# Mutating an antibody Fv against an archaeal DUF2249 protein

The target was a DUF2249 domain-containing protein from Archaea.

Target sequence: MERLDVRGLPHPERPPLVMKKLQEHGELELIVEVEPKPLMAMLKEKGYVCESKFDGEKWIVRIRRA

Starting Fv, numbered sequentially along each chain: VH: QVQLQQSGPELVRPGVSVKISCKGSGYNAKYSDSHWVKQSHAESLEWIGVIIPSNGKTNYNQKFKDKATMTVDISSSTAYLELARLTSEDSAIYYCARYDPDDPSSVYWGQGTLVTVSS VL: DIVMTQTPKFLLVSAGDKVTITCKASQSIIFALTWYQQKPGQSPKLLIYYTDYRATGVPDRFTGSGYGTDFTFTISTVQAEDLAVYFCQQQFRSPYTFGGGTKVEIK

A model of the two together, with the target as the first chain:
């Protein structure tokens, strides 16, 4: 699964980069500082399934086509 | 309620520097990006740059890289914009804007800081 | 830099009219377009993010559409309180450039 760590990227750049990677690979493991609920909601509207978990340090979001 | 409070207006002579502050209240600014925008007139907005408080990294519009310096004080939730060697072309309203890391639909703008450079 | 070409520069309309504003990007920004409203004497206010999502509290008369390079912002039935300058901004790649603005006046 393609892995993308966006911690430290400016927030406006994160959704376009995530969509670009999803278009290229069909699935993605995303690493962020804070659970990205609005991005997950947008992805669900676009036909993706998102699963998030906190590992004690960071949020990991697994994204795939429904 | 989340608010960004900018420092007051500046009237300065050419050649000096000014430092504008932008203090956030009502939310955790630890992960909020701080952006700066110049408004020269009603129909002219220019993005100056962004500073990411978690690692202090900056990304400047190349047009402003020799003019502007951005810093942040995480403990006080305050971002700063320093403008060097001012000329009349630097007279503008300067805004800070912050993006909420929990909700990218939540963008907060300061009230603006008027900088007037007398000729 | 990504150039945002915003048209028209000025609109004089009557209350109840439909307002349409366009932004064209010099290269694809996919959906990374934001619309702001700036009323006289005020800071910019977020209306639309990700091309077509309304920010919290924004009336449904404000809509956006587009993808790639061509984007449209619409006020379905303009009201007197909508007198403002409207800006698009791309947030796809730094520098995050703005359109030149559209001044909307109500006669």
């Amino acid at each position: 699964m393609e892995r993308l760590d966006v911690r430290g990227l400016p927030h406006p750049e994160r959704p376009p980069l995530v969509m670009k990677k999803l278009q290229e690979h069909g699935e993605l493991e995303l690493i962020v500082e804070v659970e990205p609920k609005p991005l997950m909601a947008m992805l669900k509207e676009k036909g993706y399934v998102c699963e998030s978990k906190f590992d004690g340090e960071k949020w990991i979001v697994r994204i795939r086509r429904a | 309620q989340v608010q960004l409070q900018q420092s007051g207006p500046e009237l300065v002579r050419p050649g000096v520097s000014v430092k504008i502050s932008c203090k956030g209240s009502g939310y955790n600014a630890k992960y909020s990006d701080s952006h700066w925008v110049k408004q020269s007139h009603a129909e002219s907005l220019e993005w100056i740059g962004v500073i990411i408080p978690s690692n202090g990294k900056t990304n400047y519009n190349q047009k402003f890289k020799d003019k502007a310096t951005m810093t942040v004080d995480i403990s006080s939730s305050t971002a700063y914009l320093e403008l060097a060697r001012l000329t009349s072309e630097d007279s503008a309203i300067y805004y800070c804007a912050r993006y909420d890391p929990d909700d990218p639909s939540s963008v907060y703008w300061g009230q603006g800081t008027l900088v007037t450079v007398s000729s | 830099d990504i150039v945002m070409t915003q048209t028209p520069k000025f609109l004089l309309v009557s209350a109840g009219d439909k307002v349409t504003i366009t932004c064209k990007a010099s290269q694809s920004i996919i959906f990374a377009l934001t619309w702001y409203q700036q009323k006289p004497g005020q800071s910019p206010k977020l209306l639309i993010y990700y091309t077509d999502y309304r920010a919290t509290g924004v009336p449904d008369r404000f809509t956006g559409s587009g993808y790639g390079t061509d984007f449209t912002f619409t006020i379905s039935t303009v009201q007197a309180e909508d007198l403002a300058v409207y800006f698009c901004q791309q947030q796809f790649r730094s520098p995050y450039t703005f359109g030149g603005g559209t001044k909307v006046e109500i006669k």

All structures and binding effects described here were computed, and none were measured.

## 1. Heavy-chain Ser54Tyr and light-chain Phe92Ile

Ser54, in CDR-H2, had no stable contact with the target, while Phe92, in CDR-L3, packed against target Pro16. Together the mutations left the Fv a stronger predicted binder, and this mutant became the incumbent, the design to beat.

Tyr54 lay against target Arg7 and Glu33, and Ile92 kept the Pro16 contact. The aromatic ring plausibly covered surface that serine could not reach, although either mutation could have contributed.

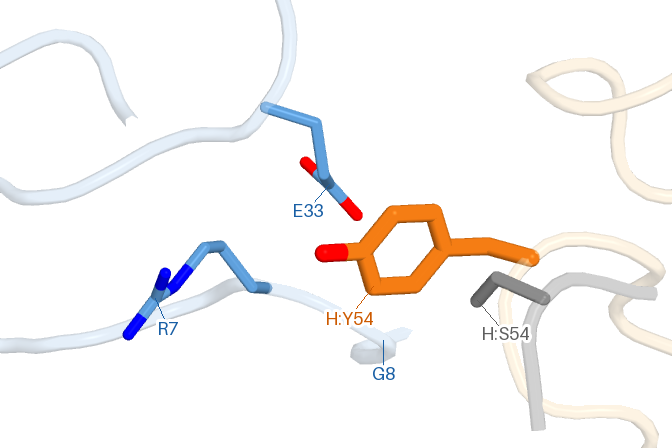
Heavy-chain Ser54Tyr beside target Arg7, Gly8 and Glu33, with the old side chain gray, the new one orange and target residues blue. Only one of the repeated predictions is pictured each time, with dashes for its possible hydrogen bonds; the text counts only contacts that most of the models share.

## 2. Heavy-chain Asp33Asn and light-chain Tyr50Val

Asp33, in CDR-H1, packed against target His11 and hydrogen-bonded to its backbone. Tyr50, in CDR-L2, rested on target Pro15. The mutations severely compromised predicted affinity and were discarded.

No reliable bound arrangement emerged. Losing either the carboxylate, a strong hydrogen-bond acceptor, or the ring against proline could have been responsible.

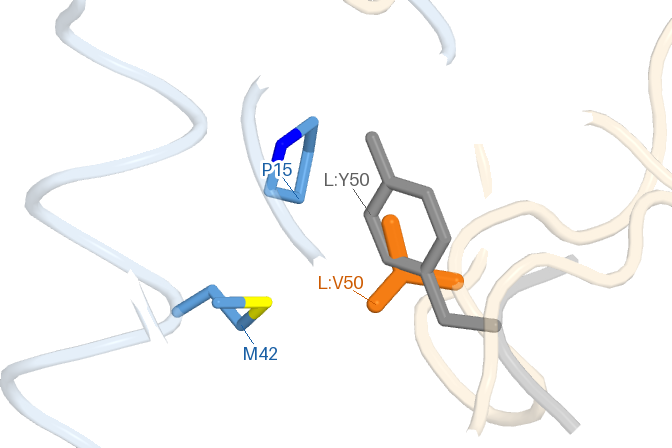
Light-chain Tyr50Val with target Pro15 and Met42.

## 3. Light-chain Ser94Thr

Ser94, in CDR-L3, only grazed target Glu13. The Ser94Thr variant was predicted to bind more strongly and became the incumbent.

Threonine grazed Glu13 too. Elsewhere, heavy-chain Pro101 gained contact with target Val34, and light-chain Ala32 lost contact with target Pro16. These shifts offered no clear explanation.

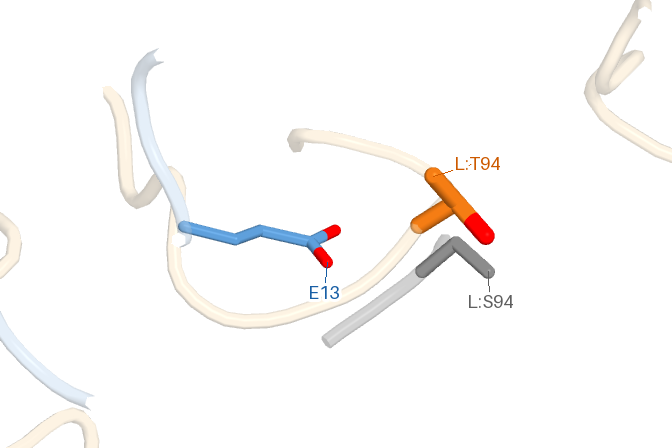
Light-chain Ser94Thr with target Glu13.

## 4. Light-chain Phe31Ile

Phe31, in CDR-L1, lay across target Pro15, Pro16 and Met19. Phe31Ile left the Fv a weaker binder in the model and was dropped.

Isoleucine merely brushed Met19. Hydrophobicity alone was apparently insufficient: a broad aromatic face can cover proline rings in a way that a short, branched side chain cannot.

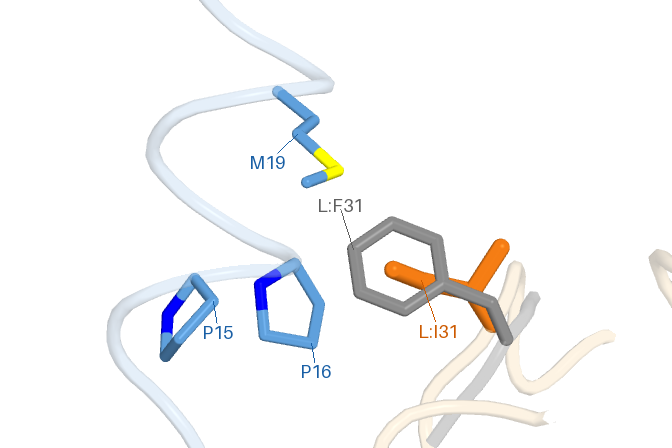
Light-chain Phe31Ile with target Pro15, Pro16 and Met19.

## 5. Heavy-chain Asn55Ile and light-chain Ile92Phe

Asn55, in CDR-H2, lightly touched target Gly8, and Ile92 packed against target Pro16. The mutations left predicted affinity about the same, so the incumbent stayed.

The restored Phe92 also met Pro16. Ile55 settled against Gly8, but heavy-chain Ile52 lost its own contact there, suggesting that packing had been traded between neighbors.

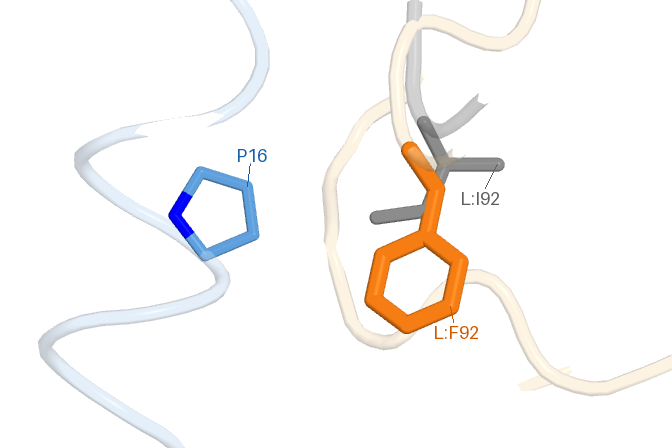
Light-chain Ile92Phe with target Pro16.

## 6. Heavy-chain Ile52Val and light-chain Ile30Leu

Ile52, in CDR-H2, packed against target Gly8 and Pro10, while Ile30, in CDR-L1, skimmed target Pro16. The model had this variant binding more strongly, and it became the incumbent.

Val52 held the same contacts with a smaller side chain, and Leu30 skimmed target Pro16 and Lys20. A subtly better fit was possible, but the contacts did not single out either mutation.

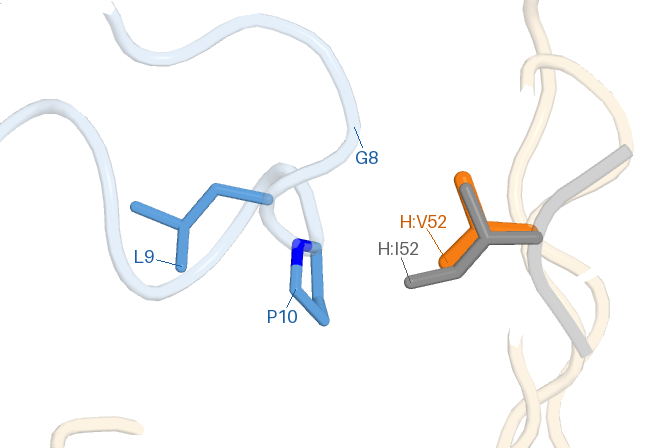
Heavy-chain Ile52Val with target Gly8, Leu9 and Pro10.

## 7. Heavy-chain Asp33Gly and light-chain Tyr96Trp

Asp33 sat against target Pro10 and His11 and hydrogen-bonded to the His11 backbone. Tyr96, in CDR-L3, packed against and hydrogen-bonded to target Glu13. The pair left the Fv a far weaker predicted binder and was rejected.

The model could not place the Fv with confidence. Glycine removed the carboxylate, and tryptophan replaced a hydroxyl-bearing ring with a bulkier one, so both polar anchors may have suffered.

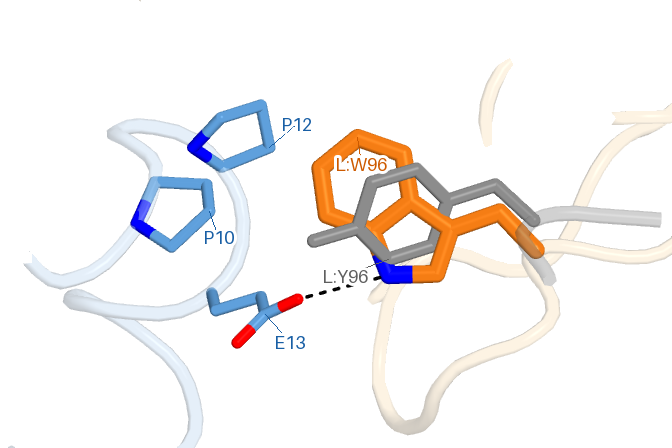
Light-chain Tyr96Trp with target Pro10, Pro12 and Glu13.

## 8. Heavy-chain Val107Asp and light-chain Ile92Val

Val107, in CDR-H3, had no lasting target contact, and Ile92 packed against target Pro16. The mutations boosted predicted affinity, and both entered the incumbent.

Asp107 also stayed clear of the target, while Val92 only brushed target Glu13 and Pro16. Heavy-chain Val50 gained packing against target Pro10. Any benefit may have been indirect, through how the loops settled.

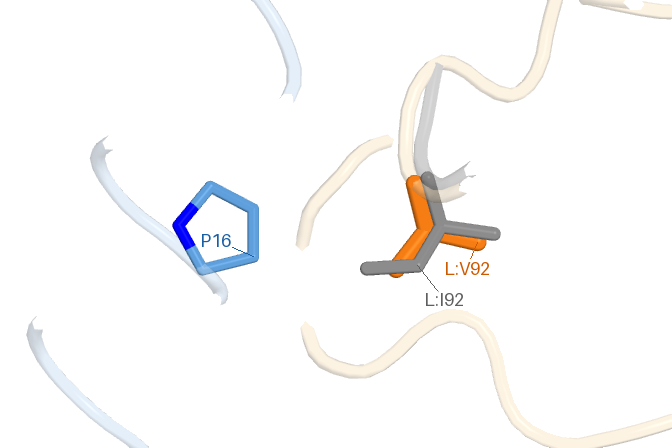
Light-chain Ile92Val with target Pro16.

## 9. Light-chain Ala32Trp and Thr94Arg

Ala32, in CDR-L1, made glancing contact with target Pro16, as Thr94 did with target Glu13. This variant was expected to bind less strongly and was set aside.

Trp32 spread over target Pro15, Pro16, Met19 and Met42, and Arg94 formed a salt bridge with Glu13. However, light-chain Phe31 lost both prolines and light-chain Leu30 lost Pro16. Tryptophan may have crowded out well-fitted neighbors, though a cost from arginine could not be excluded.

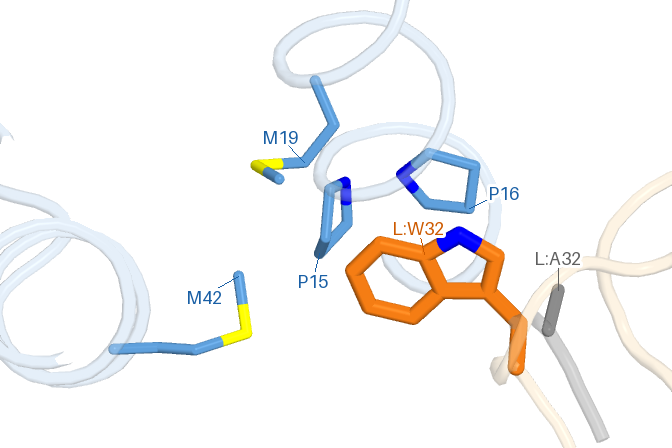
Light-chain Ala32Trp with target Pro15, Pro16, Met19 and Met42.

## 10. Light-chain Arg93Phe

Arg93, in CDR-L3, lay just within reach of target Glu13. Arg93Phe made the Fv a weaker predicted binder, and arginine was kept.

Phenylalanine found no stable partner on the target. The mutation probably gave up a loose attraction to the glutamate, which new packing between light-chain Val92 and target Pro16 did not repay.

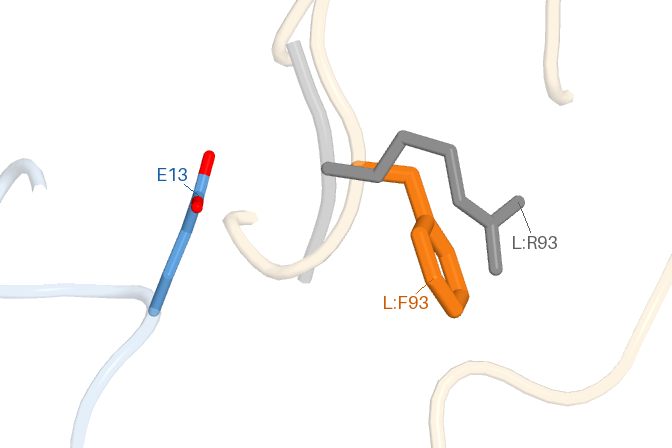
Light-chain Arg93Phe with target Glu13.

## 11. Heavy-chain Asp33Gly

Asp33 packed against target Pro10 and His11, hydrogen-bonding to both the backbone and the side chain of the histidine. Asp33Gly sharply compromised computed affinity and was rejected.

Again no dependable complex emerged, consistent with the aspartate anchoring this target loop. Because this mutation sufficed alone, mutant 7 could not establish whether Tyr96Trp was harmful.

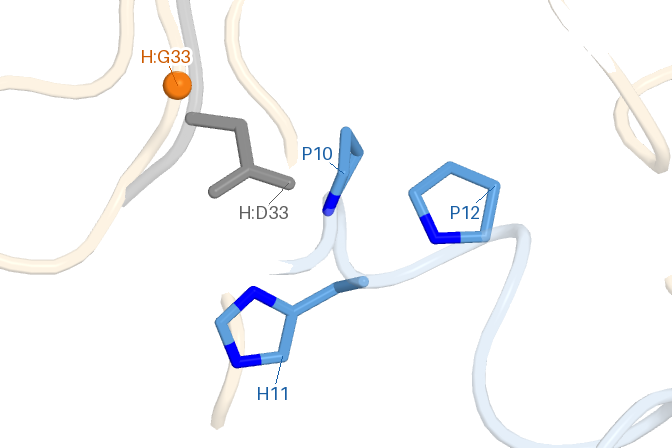
Heavy-chain Asp33Gly with target Pro10, His11 and Pro12.

## 12. Light-chain Val92Arg

Val92 had only light contact with target Glu13 and Pro16. The Val92Arg variant probably bound less strongly, by the model's estimate, and the incumbent stood.

Arginine put its positive charge near target Lys20. Repulsion between them was the likely cost, despite the acidic Glu13 nearby.

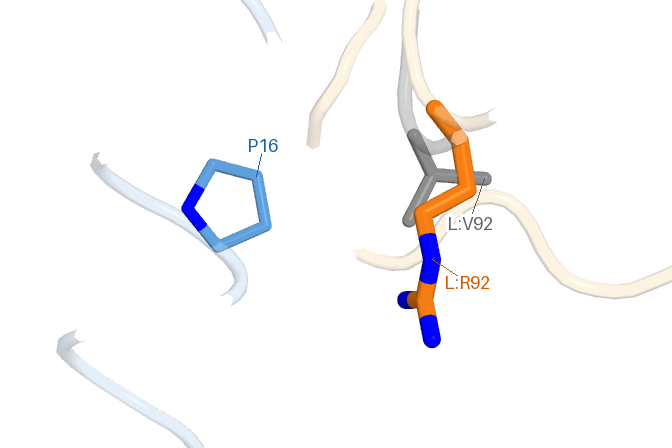
Light-chain Val92Arg with target Pro16.

## 13. Heavy-chain Asn55Ile and light-chain Val92Asn

Asn55 grazed target Gly8, and Val92 grazed target Glu13 and Pro16. The pair left the Fv a weaker binder in the prediction and was not retained.

Ile55 again packed against Gly8, while Asn92 kept valine's faint contacts. Since Asn55Ile had been part of the neutral mutant 5, suspicion fell on the polar amide beside a nonpolar proline, but that mutation was not tested alone.

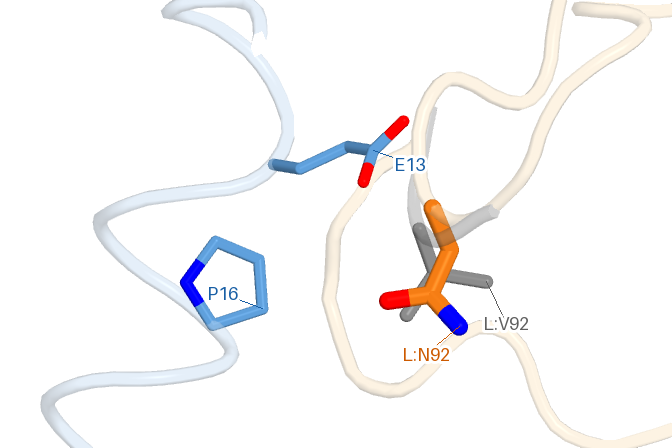
Light-chain Val92Asn with target Glu13 and Pro16.

## 14. Light-chain Val92Pro and Tyr96Lys

Val92 brushed target Glu13 and Pro16, while Tyr96 packed against Glu13 and hydrogen-bonded to it. These mutations greatly compromised predicted affinity and were discarded.

The bound position became uncertain. Proline may have distorted CDR-L3, or flexible lysine may have been a poor substitute for the ring, even with a charge complementary to Glu13.

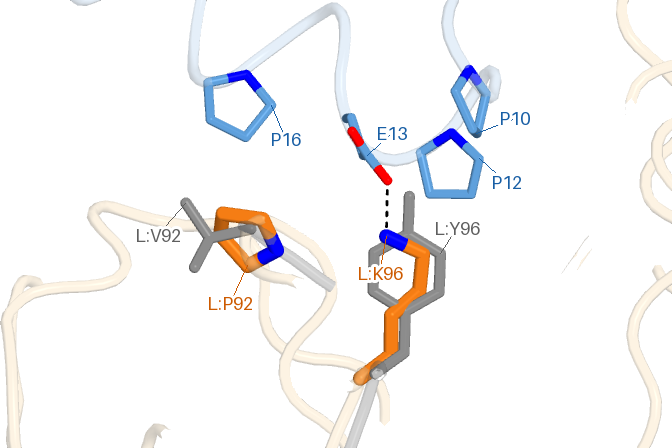
Light-chain Tyr96Lys and Val92Pro with target Pro10, Pro12, Glu13 and Pro16.

## 15. Heavy-chain His35Ser and Thr58Ala

His35, in CDR-H1, just reached target Pro12, and Thr58, in CDR-H2, had no stable target contact. The variant was predicted to bind more strongly and became the incumbent.

Neither new residue engaged the target, but heavy-chain Tyr54 gained packing against target Gly8, and light-chain Ala32 against target Pro16. Smaller side chains perhaps let the surrounding loops sit more snugly.

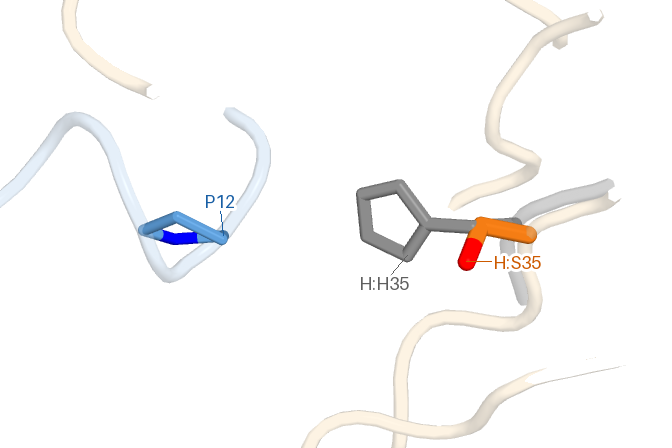
Heavy-chain His35Ser with target Pro12.

## 16. Heavy-chain Tyr31Phe

Tyr31, in CDR-H1, packed against target Glu33 and Val34. Tyr31Phe left the Fv about as good a predicted binder, and the incumbent remained.

Phenylalanine held no lasting target contact, while light-chain Tyr96 gained one with target Pro12. The tyrosine's packing was apparently dispensable or offset by that gain.

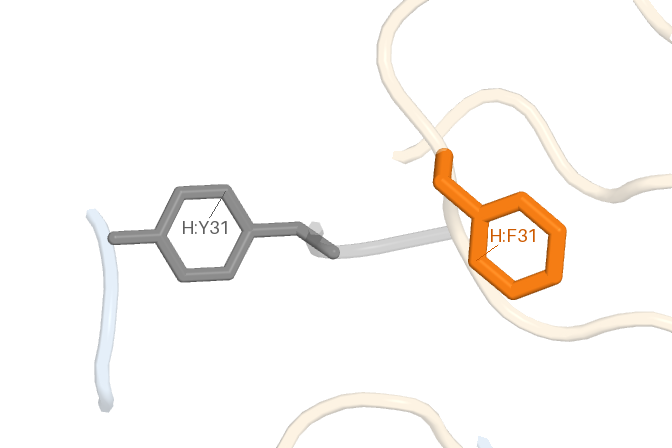
Heavy-chain Tyr31Phe, with the old binder laid onto the new pose and no target residue close enough to draw.

## 17. Light-chain Phe31Tyr and Tyr53Val

Phe31 covered target Pro15, Pro16 and Met19. Tyr53, in CDR-L2, packed against target Met42 and hydrogen-bonded to target Glu45. The mutations badly compromised modelled affinity and were rejected.

Tyr31 kept Pro16 and Met19 and hydrogen-bonded to the Pro15 backbone, but Val53 lost touch with the target. Light-chain Tyr50 also lost Met42 and its hydrogen bond to the target Pro12 backbone. Removing the ring at position 53 seemed the likelier cause, although the added hydroxyl could also have shifted its neighbors.

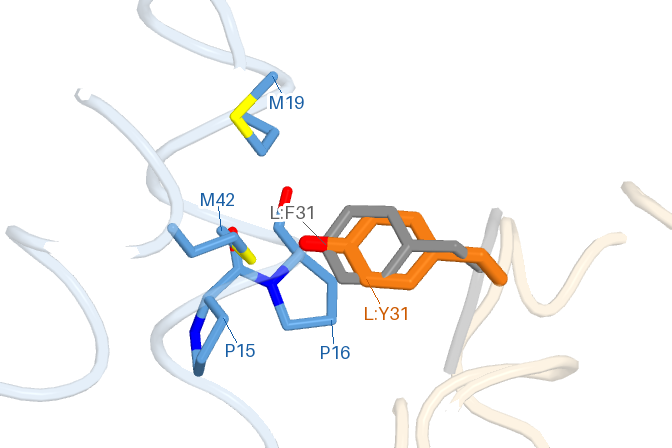
Light-chain Phe31Tyr with target Pro15, Pro16, Met19 and Met42.

## The final design

Mutant 15 was the best overall, with a confidently modelled interface and far stronger predicted binding than the start. It carried heavy-chain His35Ser, Ile52Val, Ser54Tyr, Thr58Ala and Val107Asp, and light-chain Ile30Leu, Phe92Val and Ser94Thr.

Final sequence: VH: QVQLQQSGPELVRPGVSVKISCKGSGYNAKYSDSSWVKQSHAESLEWIGVIVPYNGKANYNQKFKDKATMTVDISSSTAYLELARLTSEDSAIYYCARYDPDDPSSDYWGQGTLVTVSS VL: DIVMTQTPKFLLVSAGDKVTITCKASQSILFALTWYQQKPGQSPKLLIYYTDYRATGVPDRFTGSGYGTDFTFTISTVQAEDLAVYFCQQQVRTPYTFGGGTKVEIK

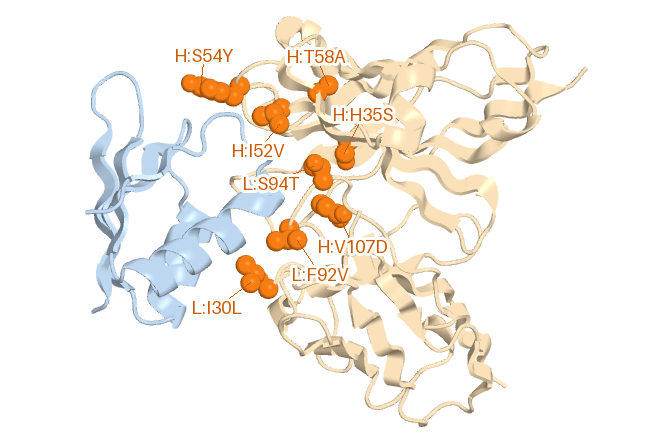
The final complex, with the target pale blue, the binder pale orange and side chains that differ from the start as orange spheres.

## What the predictions favored

The clearest preferences, each supported by a single mutation, were for heavy-chain Asp33 hydrogen-bonding to target His11, light-chain Phe31 covering target Pro15, Pro16 and Met19, and light-chain Arg93 near target Glu13. Threonine was also preferred to serine at light-chain position 94.

Paired mutations gave less direct support for light-chain tyrosines that combined packing with hydrogen bonds: Tyr50 at target Pro12, Pro15 and Met42, Tyr53 at target Met42 and Glu45, and Tyr96 at target Glu13. The better designs also placed heavy-chain Tyr54 over target Arg7, Gly8 and Glu33, with compact nonpolar residues at heavy-chain position 52 and light-chain positions 32 and 92.

The predictions argued against removing the aspartate or those light-chain rings, placing positive charge near target Lys20, and adding bulk that displaced existing packing. They favored keeping the polar anchors and the aromatic cover over the target's prolines, while making mostly modest changes around them.